The starting design was an antibody Fv that sat across a helical face of a STAS domain-containing protein from Marinomonas. No binder here was made or tested; all structures and binding effects are predictions.

Target: MEKSMSEMCHWKAPTTLTIYEVSELPDVLSDIATRGDAWSMDLADLSEIDSCGCQLLMLIRHAATLSAKSLEFINVDTALRQQLSLFGADTIFESALPQAESPKQMTI

Starting design: VH: EVQLVESGGGLVKPGGSLKLSCAASGFTFSDHMMSWVRQSPEKRLEWVAEVSEDGSNKYYPDTLTGRFTISRDNAKNTLYLEMTSLRSEDTAMYYCASDRGRHNYWGQGTLVTVSA VL: DIVMTQSPSSLAVSVGEKVTMSCRSSQSLFFPLFDIYLLAWFQQKPGQSPKMLIYWATNRHSGVPDRFTGSGSGTDFTLTISSVQAEDLAVYYCKQKYGNPTFGGGTKLEIK

Backbone model:
Amino acid sequence: MEKSMSEMCHWKAPTTLTIYEVSELPDVLSDIATRGDAWSMDLADLSEIDSCGCQLLMLIRHAATLSAKSLEFINVDTALRQQLSLFGADTIFESALPQAESPKQMTI
Amino acid sequence: EVQLVESGGGLVKPGGSLKLSCAASGFTFSDHMMSWVRQSPEKRLEWVAEVSEDGSNKYYPDTLTGRFTISRDNAKNTLYLEMTSLRSEDTAMYYCASDRGRHNYWGQGTLVTVSA
Amino acid sequence: DIVMTQSPSSLAVSVGEKVTMSCRSSQSLFFPLFDIYLLAWFQQKPGQSPKMLIYWATNRHSGVPDRFTGSGSGTDFTLTISSVQAEDLAVYYCKQKYGNPTFGGGTKLEIK
Repeated sequence: MEKSMSEMCHWKAPTTLTIYEVSELPDVLSDIATRGDAWSMDLADLSEIDSCGCQLLMLIRHAATLSAKSLEFINVDTALRQQLSLFGADTIFESALPQAESPKQMTI
Repeated sequence: EVQLVESGGGLVKPGGSLKLSCAASGFTFSDHMMSWVRQSPEKRLEWVAEVSEDGSNKYYPDTLTGRFTISRDNAKNTLYLEMTSLRSEDTAMYYCASDRGRHNYWGQGTLVTVSA
Repeated sequence: DIVMTQSPSSLAVSVGEKVTMSCRSSQSLFFPLFDIYLLAWFQQKPGQSPKMLIYWATNRHSGVPDRFTGSGSGTDFTLTISSVQAEDLAVYYCKQKYGNPTFGGGTKLEIK
């Protein structure tokens, strides 16, 4: 078995990630999702996001979990975290570590 | 008005090296994954290398691992393919290509001939 | 690597006839995140570089005539030319980009 020196796939988000930008991304994101063992999502340039953009980030997190791939969002500034909190999406930055059974039975 | 113009092809002996270049214009080069695709004399198309928009991800078929290196210079809007240890089966037309869904561009190709 | 098998390898038809050609992949090309298939069709006319006809299995590339239709799902894909024109003389290739890109062997279309 021969291994690549880089098994991390990188994506850098645009300055604006809204319904308009999300519709343009399938080929770019398919490369990340179908290649490599780990994903690095650089949010340094991202300053404007709507609910569609937040949904994309949450779907990327979910897809990484289902595919057993590691995922890291990097360069997330305080303003962006606050925007994500408004949409209830700031949990995408939480580590998915193995834990004992959760006692909660709540949905959403 | 999109243009991809390959250069650097030519005749080389087995075991030799070449570096191909592809000059891009008419689109935002740094927004596109770029690739090299070759076409054999038998007209079979084979992808040989791909590089992500910022150059951070590079991909190669297993059969070419260690012999070909793709790179890009976004300041110069230029894609490169460095080929080493060339063999006769590497004889092909080498195309520079961009593939971003509905934004797909191909150059005219540059011919590489490997023979004694 | 994902193997792409095209059939037939060649065919000849008269202007105005309908043509159907197929492409089969060794695994599904479905990308669930965007509910698309990562399959494209290319046309290569004599002496020219390939040009995209269809992307995501069914979407016509800009400027491609309505007579070209892509269809299929999963592992089985079809390119149809509803009324062949003389300028459609070309080799047609399918390409997947689900993983490392691979091409089919091509279908050569000749005009009688």

Numbering runs sequentially along each chain. Light-chain CDR-L1 covered a hydrophobic patch around target Pro26, Leu29 and Leu59, while heavy-chain CDR-H3 met target Asp27. CDR-H2 and CDR-L3 flanked target Arg35. Each variant was built on and compared with the best design so far, the reference.

The first substitution was light-chain Phe34 to Tyr, at a ring packed against target Pro26, Leu29 and Leu56. It was a predicted gain for binding and became the reference. The pose shifted, the tyrosine traded target Leu56 for Leu25, and heavy-chain Arg100 formed a salt bridge with target Asp31. The benefit may have come partly from this reseating.

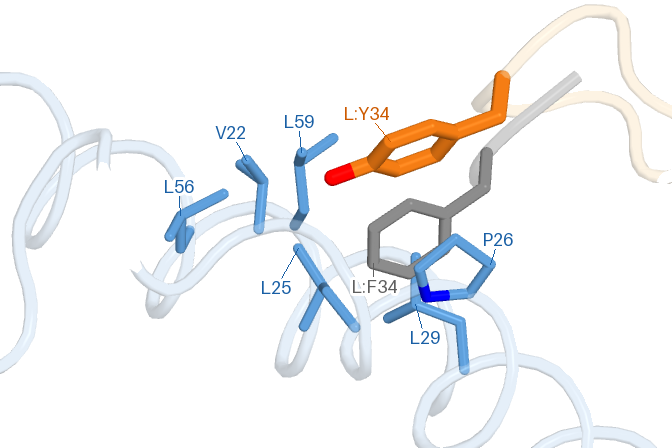
Light-chain Phe34 to Tyr near target Leu25, Pro26 and Leu29, with the old side chain gray, the new one orange and target residues blue. These views use one predicted model apiece and draw its polar contacts as dashes; some don't hold up in repeat predictions, and the text doesn't count them.

Next came heavy-chain Gly101 to Thr and Arg102 to Tyr. The glycine's backbone had hydrogen-bonded to target Asp27, and the arginine had touched target Ser23. The pair hurt modelled binding. The pose moved, though the threonine added a bond to Asp27 and the tyrosine still met Ser23. Removing a positive charge beside this acidic stretch may have been the cost.

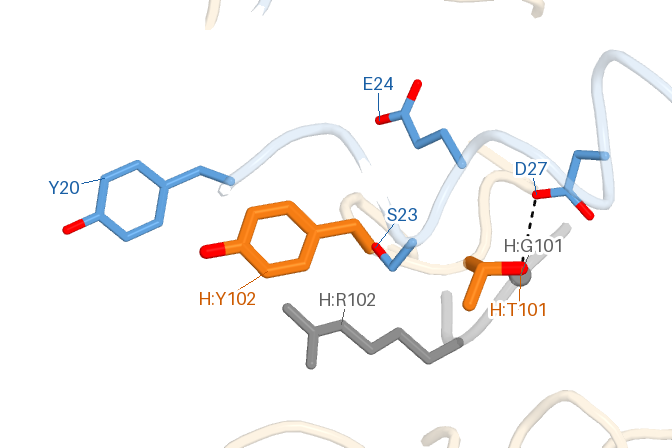
Heavy-chain Gly101 to Thr and Arg102 to Tyr near target Ser23, Glu24 and Asp27.

Heavy-chain Tyr59 to Leu replaced a ring lying against target Arg35. The prediction was much worse binding, and no reliable pose emerged. Leucine probably could not supply the flat surface that arginine favors.

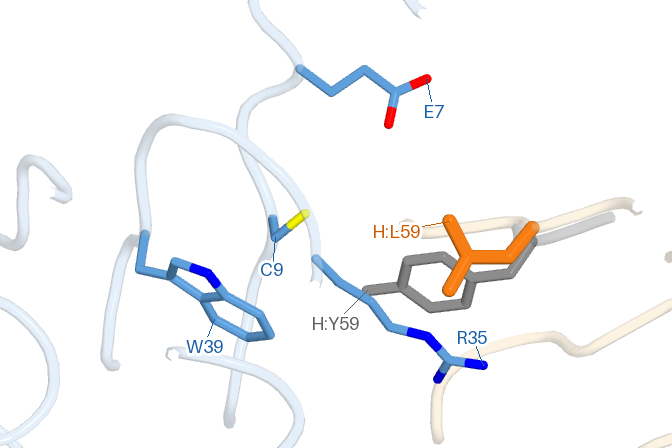
Heavy-chain Tyr59 to Leu, overlaid on the earlier pose, near target Cys9 and Arg35.

Heavy-chain Met33 to Gln came with light-chain Phe30 to Tyr and Pro32 to Leu. The methionine had grazed target Asp31 and Arg35; the others had no lasting contact. The computed hold was firmer, and all three were kept. In a shifted pose, the glutamine hydrogen-bonded to Asp31 and the leucine brushed target Leu66. An amide plausibly suited that charged neighborhood, though the credit could not be divided.

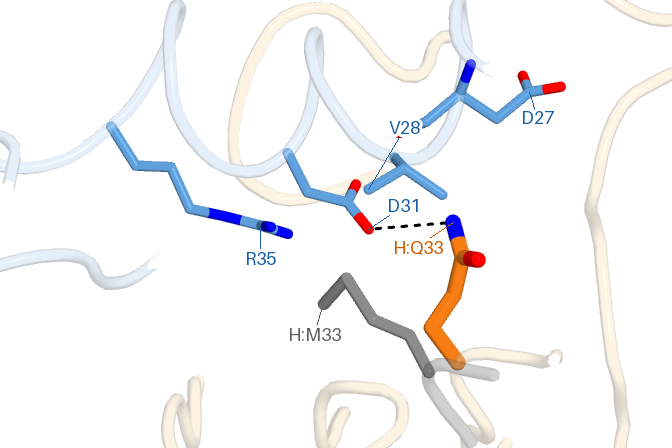
Heavy-chain Met33 to Gln near target Val28, Asp31 and Arg35.

Heavy-chain Gly55 to Ser, away from the target, was paired with light-chain Tyr98 to His, which rested on target Thr34. This variant was predicted to bind more tightly and became the reference. The histidine stayed on Thr34, joined by light-chain Phe31, but the contacts offered little explanation.

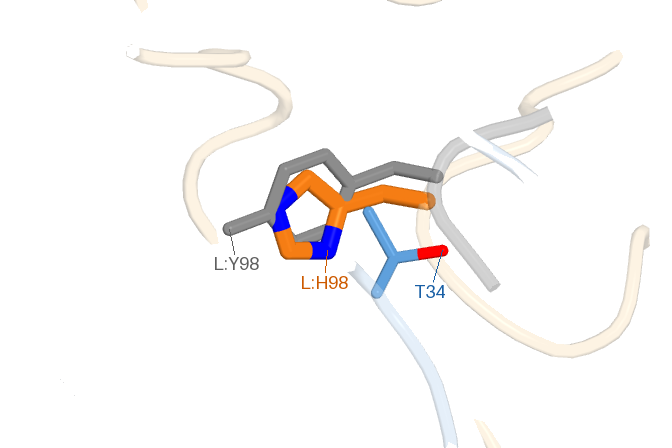
Light-chain Tyr98 to His beside target Thr34.

Light-chain Leu38 to Tyr and His98 to Tyr altered residues touching target Ser30 and Thr34, respectively. Expected affinity decreased. The new ring at 38 bonded to the backbone of target Pro26, but heavy-chain Gln33 and Arg100 lost hydrogen bonds. The added bulk may have disturbed the fit elsewhere.

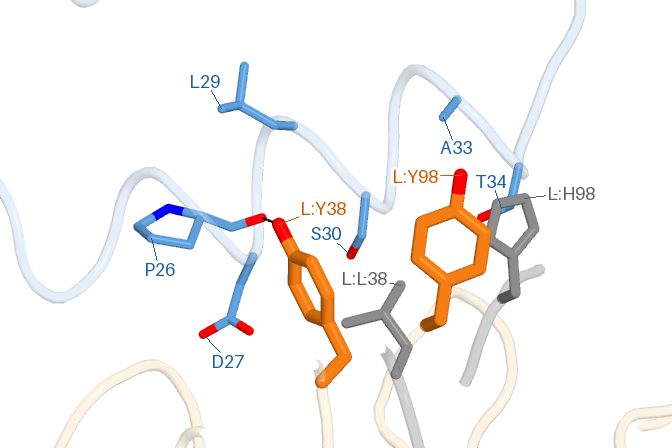
Light-chain Leu38 to Tyr and His98 to Tyr near target Pro26, Ser30 and Thr34.

Heavy-chain Asp99 to Asn, Gly101 to Thr and His103 to Glu followed. The aspartate had skimmed target Asp27, the glycine had bonded to it, and the histidine had brushed target Glu24. Together they were a predicted gain and were carried forward. The threonine held Asp27 through both backbone and side chain, while the asparagine removed a nearby negative charge. Either could have helped, despite hydrogen bonds lost elsewhere.

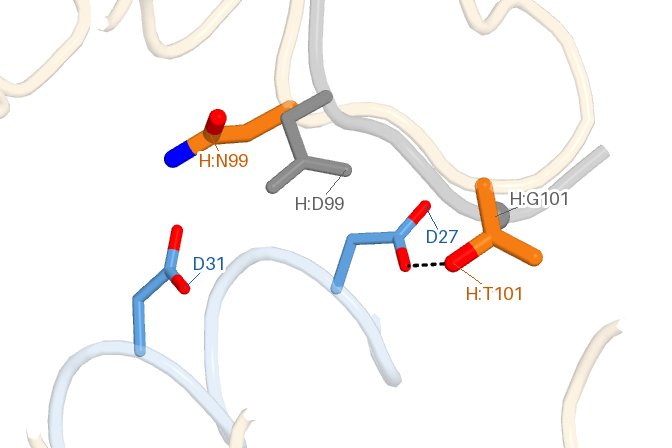
Heavy-chain Gly101 to Thr and Asp99 to Asn near target Asp27 and Asp31.

Heavy-chain Tyr59 to Asp changed a residue now packed on target Cys9 and Arg35. It badly hurt modelled binding. The aspartate formed a salt bridge with Arg35, but left Cys9, and light-chain Asn100 lost its bond to Arg35. Charge pairing apparently could not replace the ring.

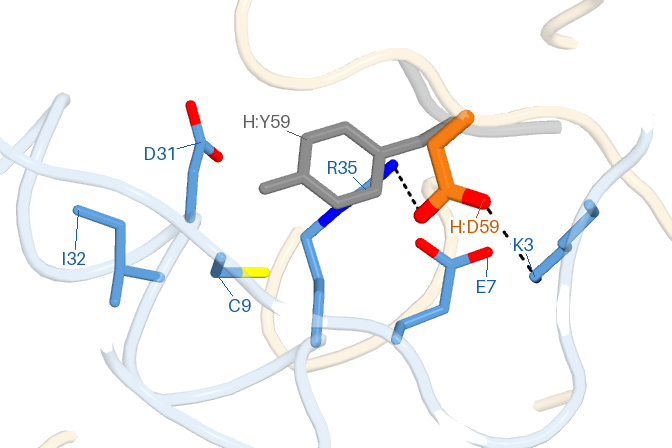
Heavy-chain Tyr59 to Asp near target Cys9 and Arg35.

Another variant combined heavy-chain Glu50 to Tyr and Glu53 to Tyr with light-chain Gly99 to Tyr. Glu50 had paired with target Arg35, Glu53 had grazed target Val28, and the glycine's backbone had bonded to target Thr34 and Arg35. The forecast was much worse binding. All three rings found contacts, but these probably failed to repay the lost salt bridge and backbone bonds.

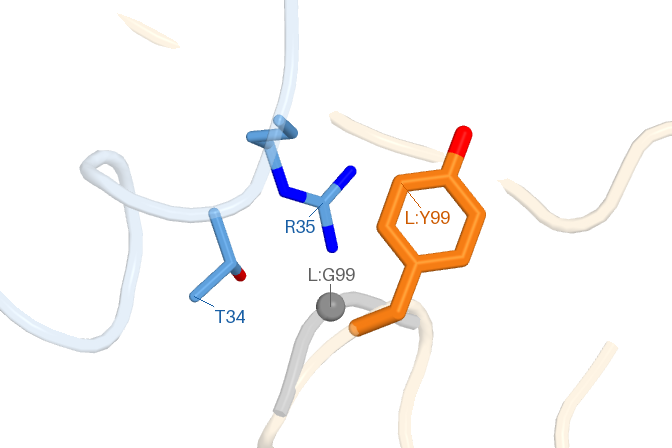
Light-chain Gly99 to Tyr near target Thr34 and Arg35.

Heavy-chain Arg100 to Glu joined light-chain Gly99 to Pro and Pro101 to Ala. Beyond the glycine's backbone bonds, the old residues had only skimmed target Glu24, Asp27 and Arg35. The predicted hold was far looser, with no dependable pose. Glutamate may have repelled the acidic helix, and proline, which lacks a backbone NH, may have distorted CDR-L3.

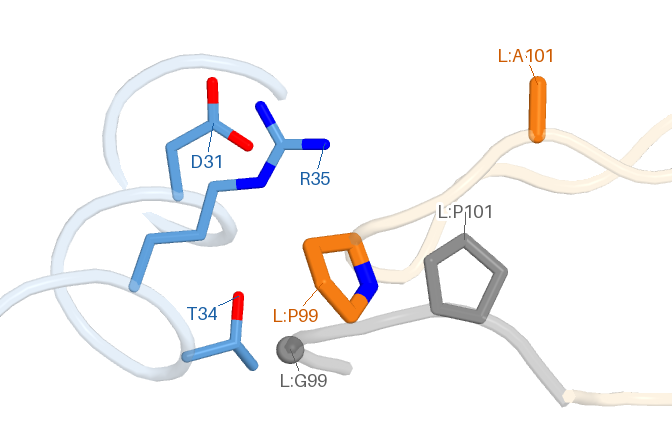
Light-chain Gly99 to Pro and Pro101 to Ala near target Asp31, Thr34 and Arg35.

Light-chain Tyr34 to Phe and His98 to Tyr reversed earlier substitutions. The histidine had touched target Thr34, while the tyrosine had settled into the hydrophobic patch and bonded to the backbone of target Val22. Modelled binding was far weaker. The pose shifted and the Val22 bond vanished, suggesting that the hydroxyl had helped anchor the loop.

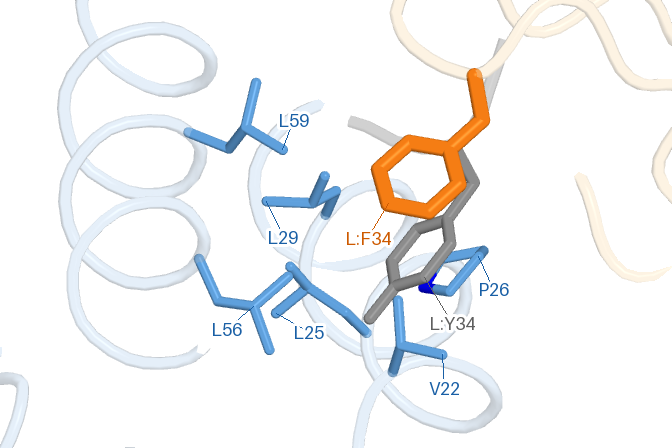
Light-chain Tyr34 to Phe near target Val22, Pro26 and Leu29.

Light-chain Leu33 to Asp, Tyr34 to Phe and Leu38 to Gly changed residues that had covered the patch, including target Leu59 and Ile60, and neighboring target Ser30. Expected affinity fell sharply. The aspartate and phenylalanine slid toward target Leu66 and Ala63, and the glycine made no lasting contact. A charge probably suited this greasy surface poorly.

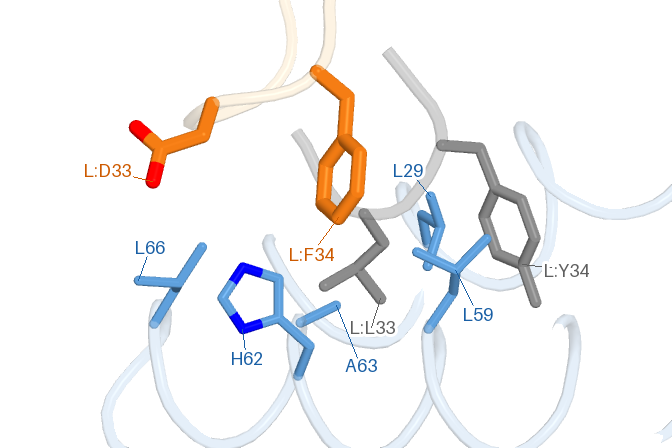
Light-chain Tyr34 to Phe and Leu33 to Asp, with the old binder overlaid on the new pose, near target Leu29, Leu59 and Leu66.

Heavy-chain Arg100 to Lys and Arg102 to Tyr accompanied light-chain Tyr34 to Met. Arg100 had skimmed target Glu24 and Asp27, Arg102 had paired with Glu24, and Tyr34 had bonded to target Val22. The set was a large predicted loss. The pose shifted and the methionine reached only target Pro26 and Leu29. Losing that wider packing, the Val22 bond and the salt bridge probably all contributed.

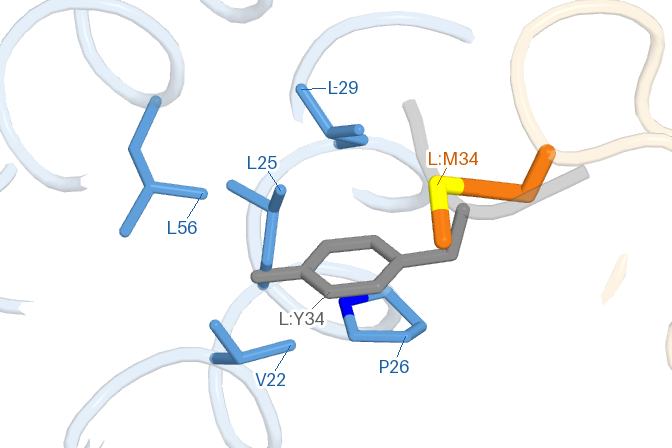
Light-chain Tyr34 to Met near target Val22, Pro26 and Leu29.

Heavy-chain Tyr59 to Trp came with light-chain Leu38 to Glu and Gly99 to Ser, at contacts with target Cys9, Ser30, Thr34 and Arg35. These hurt computed binding. The tryptophan spread onto target Asp31 and Ile32, and the glutamate bonded to Ser30. However, the serine lost the glycine's backbone bonds, which may have outweighed those additions.

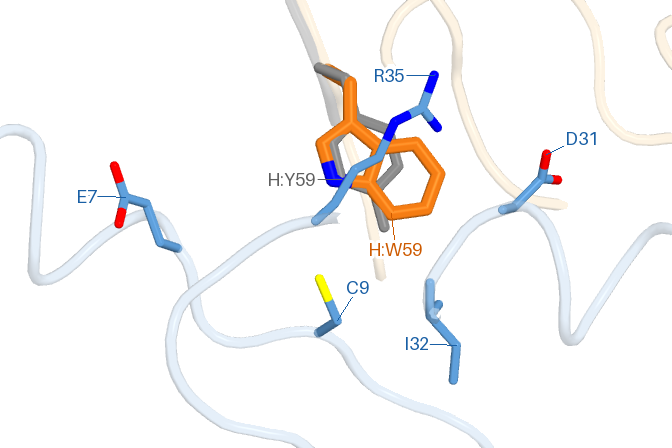
Heavy-chain Tyr59 to Trp near target Cys9, Ile32 and Arg35.

Heavy-chain Thr101 to Gly and light-chain Phe31 to Leu replaced a hydrogen-bond partner of target Asp27 and a ring spanning target Leu29 to Thr34. The prediction was worse binding. The glycine only brushed target Glu24 and the leucine moved to target Pro26, so both smaller residues seemingly gave up useful contacts.

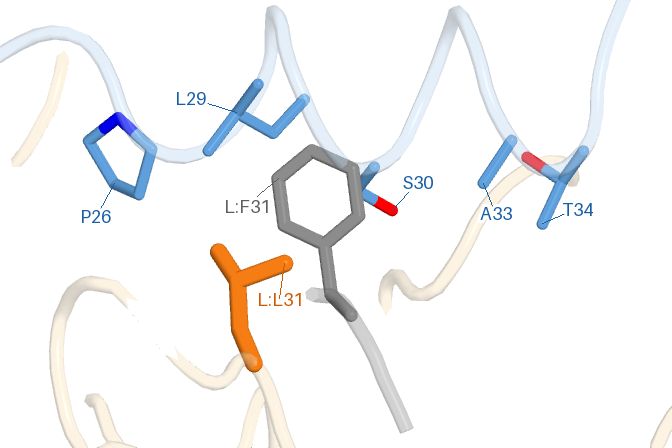
Light-chain Phe31 to Leu near target Pro26, Leu29 and Thr34.

Heavy-chain Ser56 to Met lengthened a residue that had grazed target His10. The modelled hold was about the same, and the serine stayed. The methionine packed against His10, perhaps too near the edge to matter.

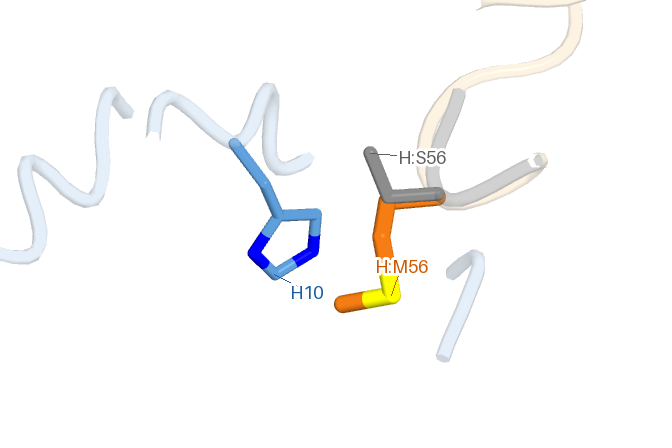
Heavy-chain Ser56 to Met beside target His10.

Heavy-chain Tyr59 to Lys again replaced the ring on target Cys9 and Arg35. Binding was predicted to be far looser, and no convincing pose appeared. As with leucine and aspartate, the missing ring was the likely problem, perhaps compounded by repulsion from Arg35.

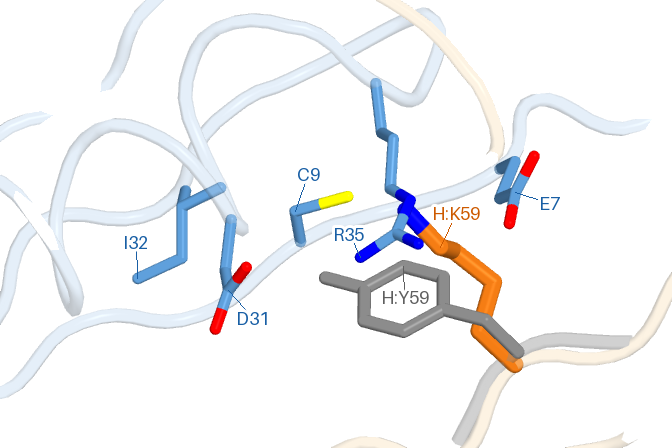
Heavy-chain Tyr59 to Lys, overlaid on the earlier pose, near target Cys9 and Arg35.

Heavy-chain Arg100 to Tyr was combined with light-chain Ile36 to Val and Gly99 to Ser. The first two had lightly touched target Glu24, Asp27 and Pro26, while the glycine had bonded to target Thr34 and Arg35. Expected affinity dropped steeply. The tyrosine bonded to Glu24, but the valine lost contact and the backbone bonds disappeared again. Those bonds and the arginine's charge were plausibly missed.

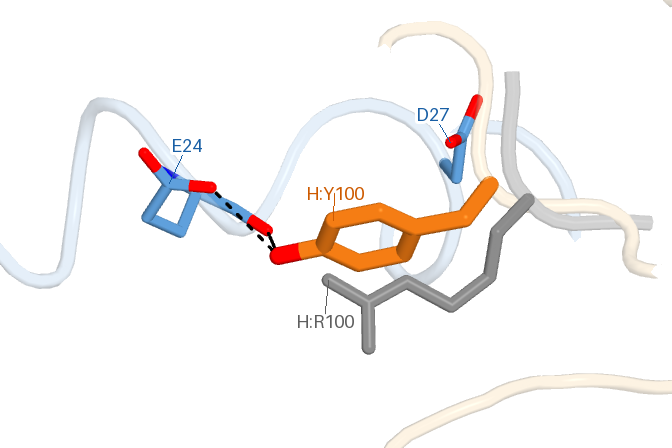
Heavy-chain Arg100 to Tyr near target Glu24 and Asp27.

The best design carried heavy-chain Gln33, Ser55, Asn99, Thr101 and Glu103, with light-chain Tyr30, Leu32, Tyr34 and His98. It had a confidently modelled interface and was predicted to bind far better than the start.

Final design: VH: EVQLVESGGGLVKPGGSLKLSCAASGFTFSDHQMSWVRQSPEKRLEWVAEVSEDSSNKYYPDTLTGRFTISRDNAKNTLYLEMTSLRSEDTAMYYCASNRTRENYWGQGTLVTVSA VL: DIVMTQSPSSLAVSVGEKVTMSCRSSQSLYFLLYDIYLLAWFQQKPGQSPKMLIYWATNRHSGVPDRFTGSGSGTDFTLTISSVQAEDLAVYYCKQKHGNPTFGGGTKLEIK

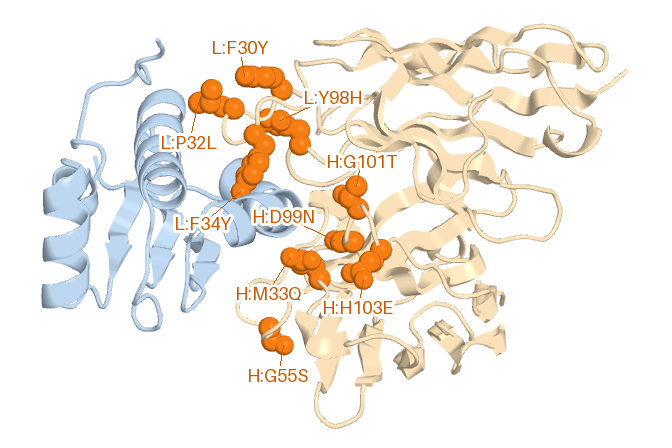
The final complex, with the target pale blue, the binder pale orange and side chains that differ from the start as orange spheres.

On the target's hydrophobic patch, the predictions favored light-chain Phe31 and Leu33, plus Tyr34 for its ring and its bond to target Val22. At target Glu24 and Asp27, they favored positive charges and hydrogen-bond donors: heavy-chain Arg102 and Thr101, and light-chain Lys97. Around target Arg35, they favored the ring of heavy-chain Tyr59, the acid of heavy-chain Glu50, the amide of light-chain Asn100 and the backbone of light-chain Gly99.

The clearest thing to avoid, supported by single substitutions, was a nonaromatic residue at heavy-chain 59. Replacing light-chain Gly99 or Tyr34, replacing either heavy-chain arginine at 100 or 102, and putting charge on the hydrophobic patch were also disfavored, though only in combination with other changes. Overall, the predictions favored preserving these anchors over adding contacts at their expense.